Refining a minibinder against a Txe/YoeB family toxin

The target is a Txe/YoeB family addiction module toxin from Flavobacteriales, and the sequence used here may be just one domain of the protein.

Target sequence: MEIVFTIQAKEDLVFWKKSGIISVQNKISRMLEEISVNPHSLIGIGKPEKLKHNFSGCFSRRITVEHRLIYKVEREEIIILALRFHY

The site spans the target's N-terminal strand and the helices that follow it, with a little help from nearby loops. The starting design was a helical minibinder of 71 residues.

Starting sequence: MKAYKLINLLLFFDNPTLEEVIKEVVKFLEELVKKGASPEELRRGANVAADVLEIFEMMQAEKEKEKKKKQ

Here is the predicted structure of the unmutated complex.
Amino acid sequence: MEIVFTIQAKEDLVFWKKSGIISVQNKISRMLEEISVNPHSLIGIGKPEKLKHNFSGCFSRRITVEHRLIYKVEREEIIILALRFHY
Amino acid sequence: MKAYKLINLLLFFDNPTLEEVIKEVVKFLEELVKKGASPEELRRGANVAADVLEIFEMMQAEKEKEKKKKQ
């Protein structure tokens, strides 16, 4: 299943690259790999969690205390919505 | 090859060139064809490739802004 990025997610990746924080970069890489293989999994790095209400079909994984990876699983693609802040 | 490996190139390589990025994008698309991807699957793969190239351009633009600030 293919992974695509919103403009917000692209900006967040630029931020994390510029940050130089290798541990976060590694964690993001492992999350994207896990999501690519099993998008609906609630087991994995960052404690995947299904979001409710206005975020139907969306999932969250914890990158740090302050930051989350938010993604939406659709029929034929995975949309990475954001990789900063905890919305 | 999966899309996340293209993102890994952008995150972990300190200063990838456009040529290096394009070679990996082409390799990604070739692997889709090799697996018998339908025209629609190839179109979705092209969208992935476009995302990767845009992120690369955004990263290069950010490096240029930082370079000019030091001058």
């Amino acid at each position: 299943m293919e992974i695509v990025f919103t403009i917000q997610a692209k900006e967040d990746l630029v931020f994390w690259k510029k940050s130089g924080i290798i541990s976060v970069q590694n964690k993001i890489s492992r999350m994207l790999e896990e999501i690519s293989v099993n998008p609906h999994s609630l087991i994995g790095i960052g404690k995947p969690e299904k979001l409710k209400h206005n975020f139907s079909g969306c999932f969250s994984r914890r990158i740090t205390v302050e930051h989350r990876l938010i993604y939406k699983v659709e029929r034929e693609e995975i949309i990475i919505l954001a990789l900063r802040f905890h919305y | 090859m999966k899309a996340y490996k293209l993102i890994n190139l952008l995150l972990f390589f300190d200063n990838p060139t456009l040529e290096e990025v394009i070679k990996e994008v082409v390799k990604f698309l070739e692997e889709l064809v090799k697996k018998g991807a339908s025209p629609e699957e190839l179109r979705r793969g092209a969208n992935v490739a476009a995302d990767v190239l845009e992120i690369f351009e955004m990263m290069q633009a950010e490096k240029e802004k930082e370079k000019k600030k030091k001058q």

All structures and effects on binding described here were computed, not measured. Each variant was built on the running best and compared with it.

The first replacement was E66→K, in the binder's third helix, where the glutamate formed a salt bridge with target K18. The variant was predicted to bind worse. The lysine still lay against K18, but the bridge was gone, and pairing like charges probably accounted for the loss.

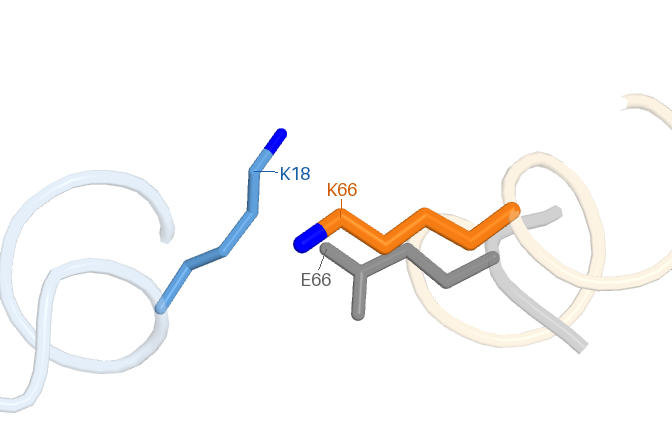
E66→K beside target K18, with the old side chain in gray, the new one in orange and target residues in blue. Only one of the repeated predictions is pictured each time, with dashes for its possible hydrogen bonds; the text counts only contacts that most of the models share.

In the same helix, M59→K replaced a methionine that rested on target V14 and K17. This was predicted to be severely damaging, and no reliable bound arrangement emerged. Lysine is similar in length to methionine, but its charge is likely unwelcome between a valine and another lysine.

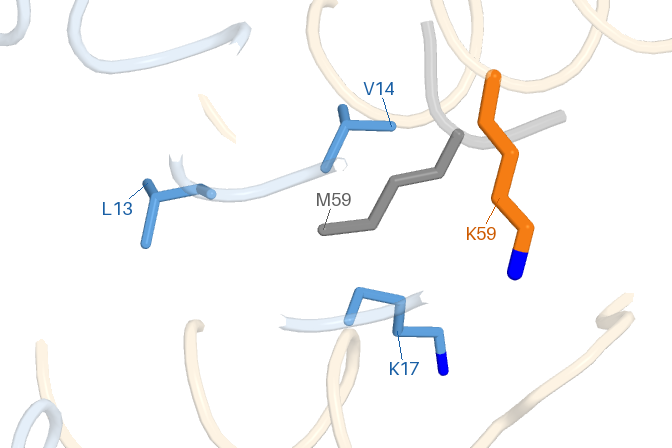
M59→K with target L13, V14 and K17.

L11→E altered the binder's first helix, at a leucine whose backbone hydrogen-bonded to target K17. Predicted affinity was far lower, and the complex could not be modelled with confidence. Glutamate has the same backbone, so the side chain was the likely problem, perhaps because it put a charge near hydrophobic target L13 and I28.

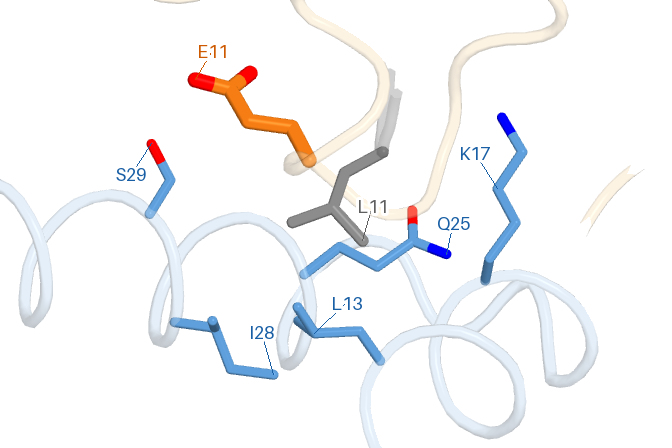
L11→E, laid onto the earlier design's pose, with target L13, K17, Q25, I28 and S29.

Y4→R, near the start of that helix, exchanged a tyrosine lying across target L32 and E33. The result was a large predicted loss, with no dependable placement of the binder. Although arginine could in principle pair with E33, it probably could not cover the target's leucine as an aromatic ring does.

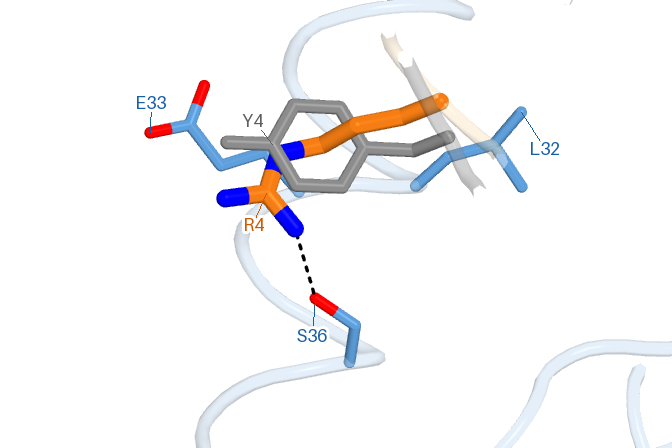
Y4→R with target L32, E33 and S36.

F12→H changed a phenylalanine at the end of the first helix that touched target Q25, N26 and S29. The variant was predicted to bind better and became the running best. Histidine kept those contacts and added a hydrogen bond to S29, while binder N8 settled against S29 and binder L11 against target L13. A ring that can form hydrogen bonds seems to suit this polar patch better than a purely hydrophobic one.

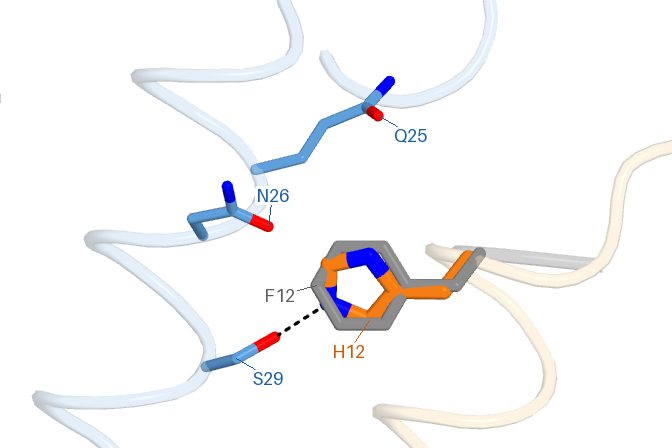
F12→H with target Q25, N26 and S29.

D51→E lengthened a third-helix aspartate that hydrogen-bonded to the backbone of target F5, lay against F5 and K10, and formed a salt bridge with K10. It was predicted to impair binding greatly. Glutamate retained only the bridge, and binder R44 lost its packing against target E76. The charge was unchanged, which suggests that the extra methylene spoiled a close geometric fit.

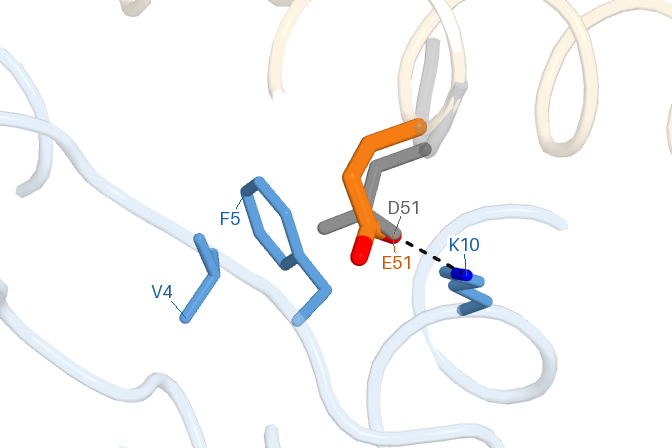
D51→E with target V4, F5 and K10.

K70→N lay near the binder's C-terminus, where the lysine had no lasting contact with the target. Predicted affinity was essentially unchanged, and the replacement was not kept. Asparagine also stayed clear of the target, as might be expected so far from the interface.

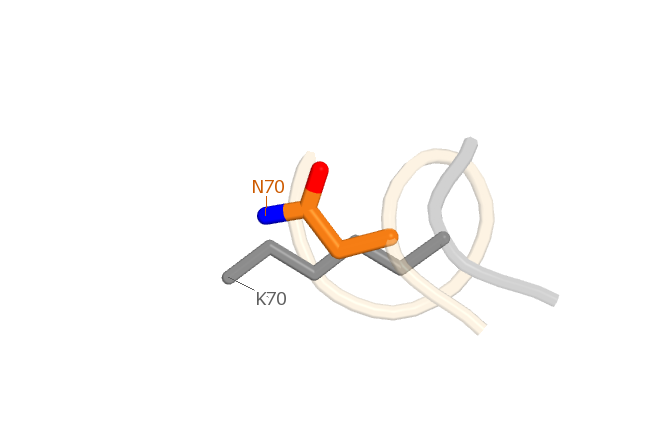
K70→N, with no target residue close enough to draw.

Y4→K returned to the binder tyrosine covering target L32 and E33. The variant was predicted to bind far worse and gave no trustworthy complex. With arginine and lysine faring alike, it appears that a flexible, positive side chain cannot stand in for the ring's broad surface.

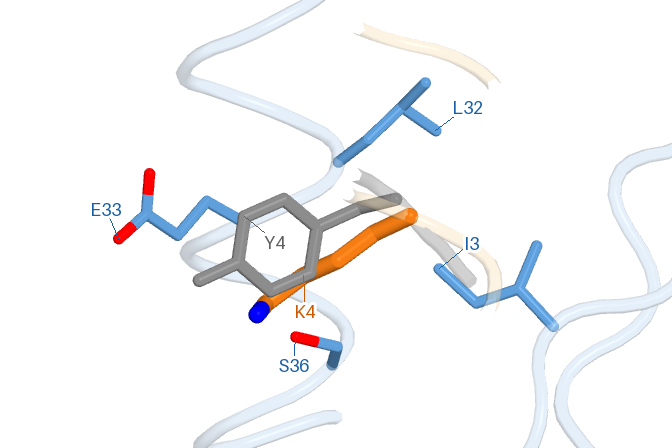
Y4→K with target I3, L32, E33 and S36.

E62→R reversed the charge of a third-helix glutamate that touched target V14 and formed a salt bridge with target K18. A large loss was predicted. Arginine stayed on V14 but no longer reached K18, and binder I55 came away from target F5. As at binder position 66, the likely cause was trading attraction to K18 for repulsion.

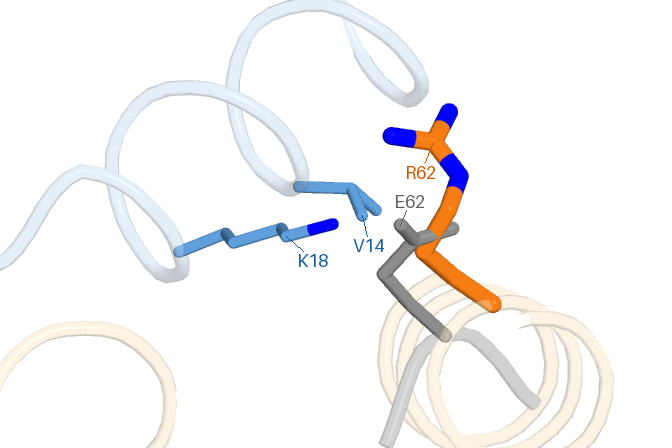
E62→R with target V14 and K18.

V48→W put a large ring in place of a third-helix valine that sat against target E2. Predicted affinity fell sharply. Tryptophan lay on target F5 instead, and binder D51 lost both its packing and its backbone hydrogen bond there. Binder R44 shifted its packing from target E76 to E2, and the backbone of binder D14 gained a hydrogen bond to target K17. The ring apparently crowded D51 away from the strand, at a cost the new contacts did not repay.

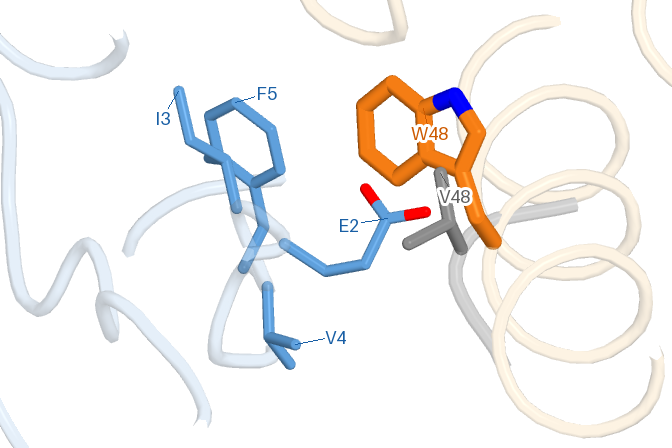
V48→W with target E2, I3, V4 and F5.

L11→N revisited the binder leucine, which now touched target L13 as well as bonding to K17 through its backbone. This was predicted to be highly damaging, leaving the binding mode uncertain. Asparagine is neutral, so the earlier result with glutamate was probably about more than charge: both removed a hydrophobic side chain from beside L13.

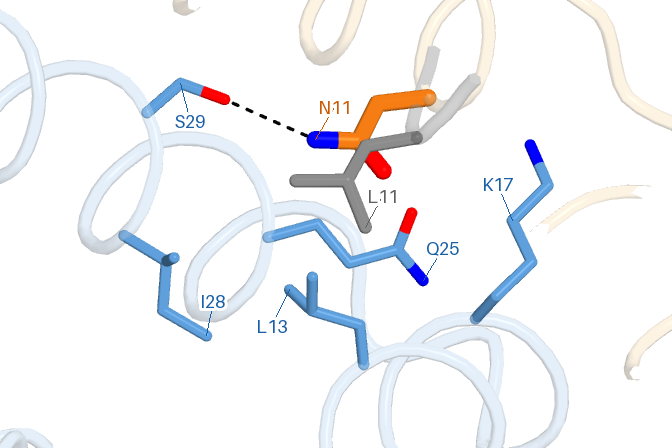
L11→N with target L13, K17, Q25, I28 and S29.

A3→D replaced a first-helix alanine whose backbone hydrogen-bonded to target E2. The variant was predicted to bind much worse. Aspartate touched target I3 and bonded to its backbone instead, and the binder's M1 met the target's M1. Binder R44 moved its packing from target E76 to E2, while binder D51 and I55 both stopped packing against target F5. A larger, acidic residue near E2 may have disturbed how the binder sat along the strand.

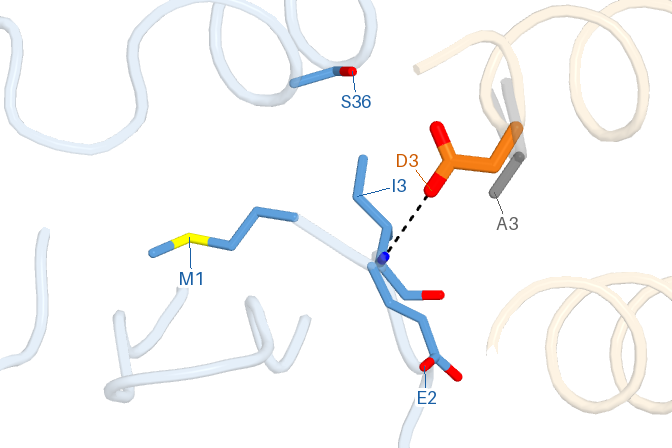
A3→D with target M1, E2, I3 and S36.

E54→Q neutralized a third-helix glutamate that formed a salt bridge with target K10. It was predicted to be tolerated, with no clear gain, and was not carried forward. Glutamine remained against K10 and hydrogen-bonded to it, which seemingly served about as well, perhaps because binder D51 still supplied a negative charge.

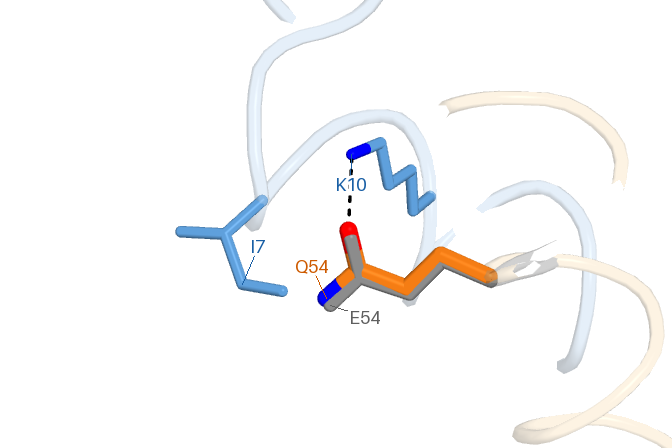
E54→Q with target I7 and K10.

L32→K changed a leucine in the binder's second helix that had no consistent contact with the target. This was predicted to improve binding, and the variant became the running best. Lysine reached target E2 and formed a salt bridge, although binder D51 no longer packed against target F5. The gain probably came from giving an acidic residue at the edge of the site a complementary partner.

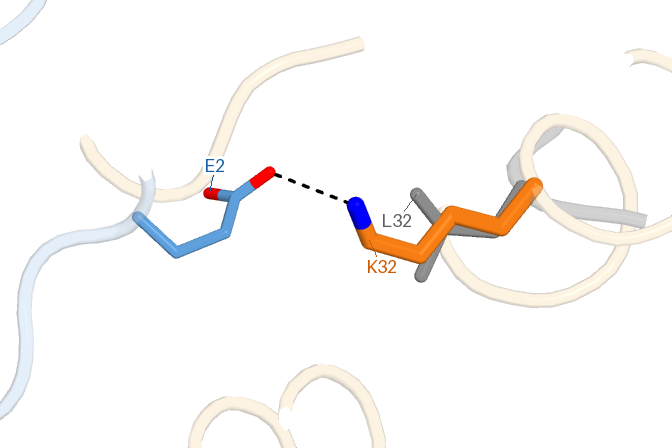
L32→K with target E2.

D51→E was then tried on this new background, where the aspartate still bonded to the backbone of target F5 and formed its salt bridge with K10. Predicted affinity was again far lower. This time glutamate kept the backbone bond and touched target V4 and K10, but lost the bridge. Binder H12 gained a hydrogen bond to target N26 and binder M59 touched target L13, while binder M58 left target I7. Across both backgrounds, the longer side chain seemed unable to hold the backbone bond and the bridge together.

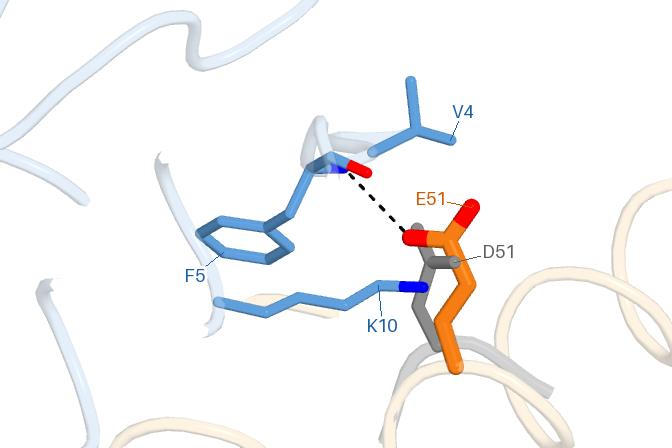
D51→E with target V4, F5 and K10.

F28→Y added a hydroxyl to a second-helix phenylalanine resting against target E2. Predicted binding stayed about the same, so phenylalanine was retained. Tyrosine preserved the packing and hydrogen-bonded to E2, but such a bond may do little more than replace one with water.

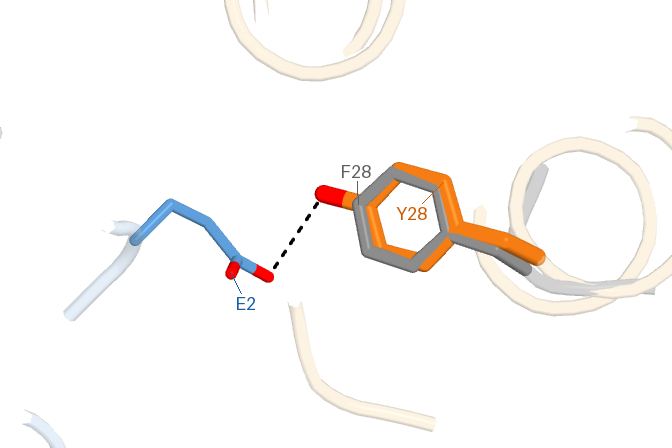
F28→Y with target E2.

D51→A removed the binder carboxylate that linked the backbone of target F5 to the side chain of K10. The predicted loss was large, and no convincing complex was obtained. Alanine can make neither interaction. Together with the glutamate variants, this suggests that the position needs both the acidic group and aspartate's particular reach.

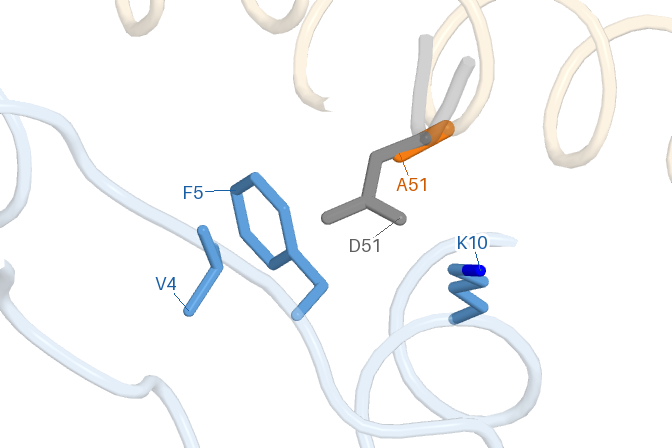
D51→A with target V4, F5 and K10.

P16→L replaced a proline in the loop after the binder's first helix, which made no sustained contact with the target. The replacement was predicted to be advantageous and joined the running best. Leucine did not engage the target either, but nearby binder D14 gained a salt bridge with target K17. Removing proline's backbone constraint may have let the loop adjust, though the contacts alone do not establish this.

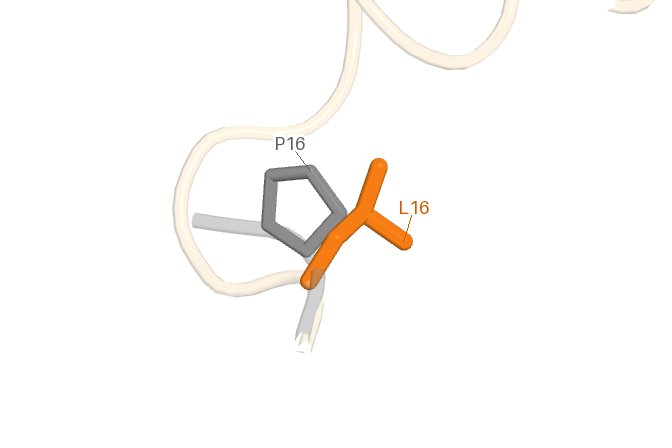
P16→L, with no target residue near enough to draw.

F28→Y was tested again with the altered loop, the binder's phenylalanine still lying against target E2. There was no appreciable change in predicted affinity, and it was not adopted. Tyrosine once more added a hydrogen bond to E2, which may have had little to offer when binder K32 already paired with that glutamate.

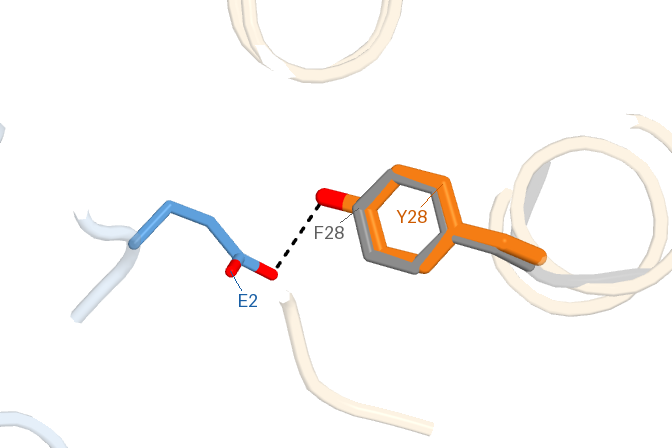
F28→Y with target E2, on the background containing P16→L.

The best design overall carried F12→H/P16→L/L32→K. It was predicted to bind far better than the starting design, and its interface was modelled with confidence.

Final sequence: MKAYKLINLLLHFDNLTLEEVIKEVVKFLEEKVKKGASPEELRRGANVAADVLEIFEMMQAEKEKEKKKKQ

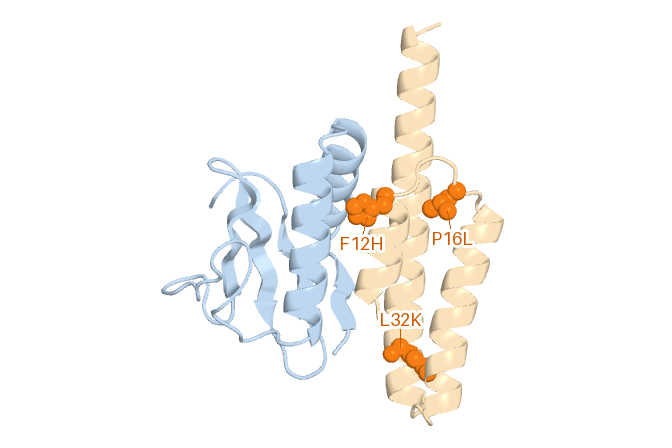
The final complex, with the target in pale blue, the binder in pale orange and the side chains that differ from the start as orange spheres.

Against this target, the predictions favor a hydrophobic center bordered by well-matched polar groups. On the binder, they favor tyrosine at position 4 over target L32 and E33, leucine at 11 beside target L13, and methionine at 59 against target V14 and K17. Binder I7, I55 and M58 complete this surface in the model, though they were never varied. Aspartate at binder position 51 appears especially hard to replace, since it engages both the backbone of target F5 and K10.

Around that center, the predictions favor acidic binder residues at 62 and 66 facing target K18, lysine at 32 facing target E2, and histidine at 12 hydrogen-bonding to target S29. Leucine was preferred to proline at binder position 16, possibly because it helps binder D14 meet target K17. There was some latitude elsewhere in the binder, with glutamine accepted at 54, tyrosine at 28 and asparagine at 70.

The predictions argue against charged or small polar side chains at the hydrophobic positions tested, positive charges facing target K18, and lengthening or shortening binder D51. They also disfavor tryptophan at binder position 48 and aspartate at 3, where the existing small side chains appear to leave room for a close fit along the target's N-terminal strand.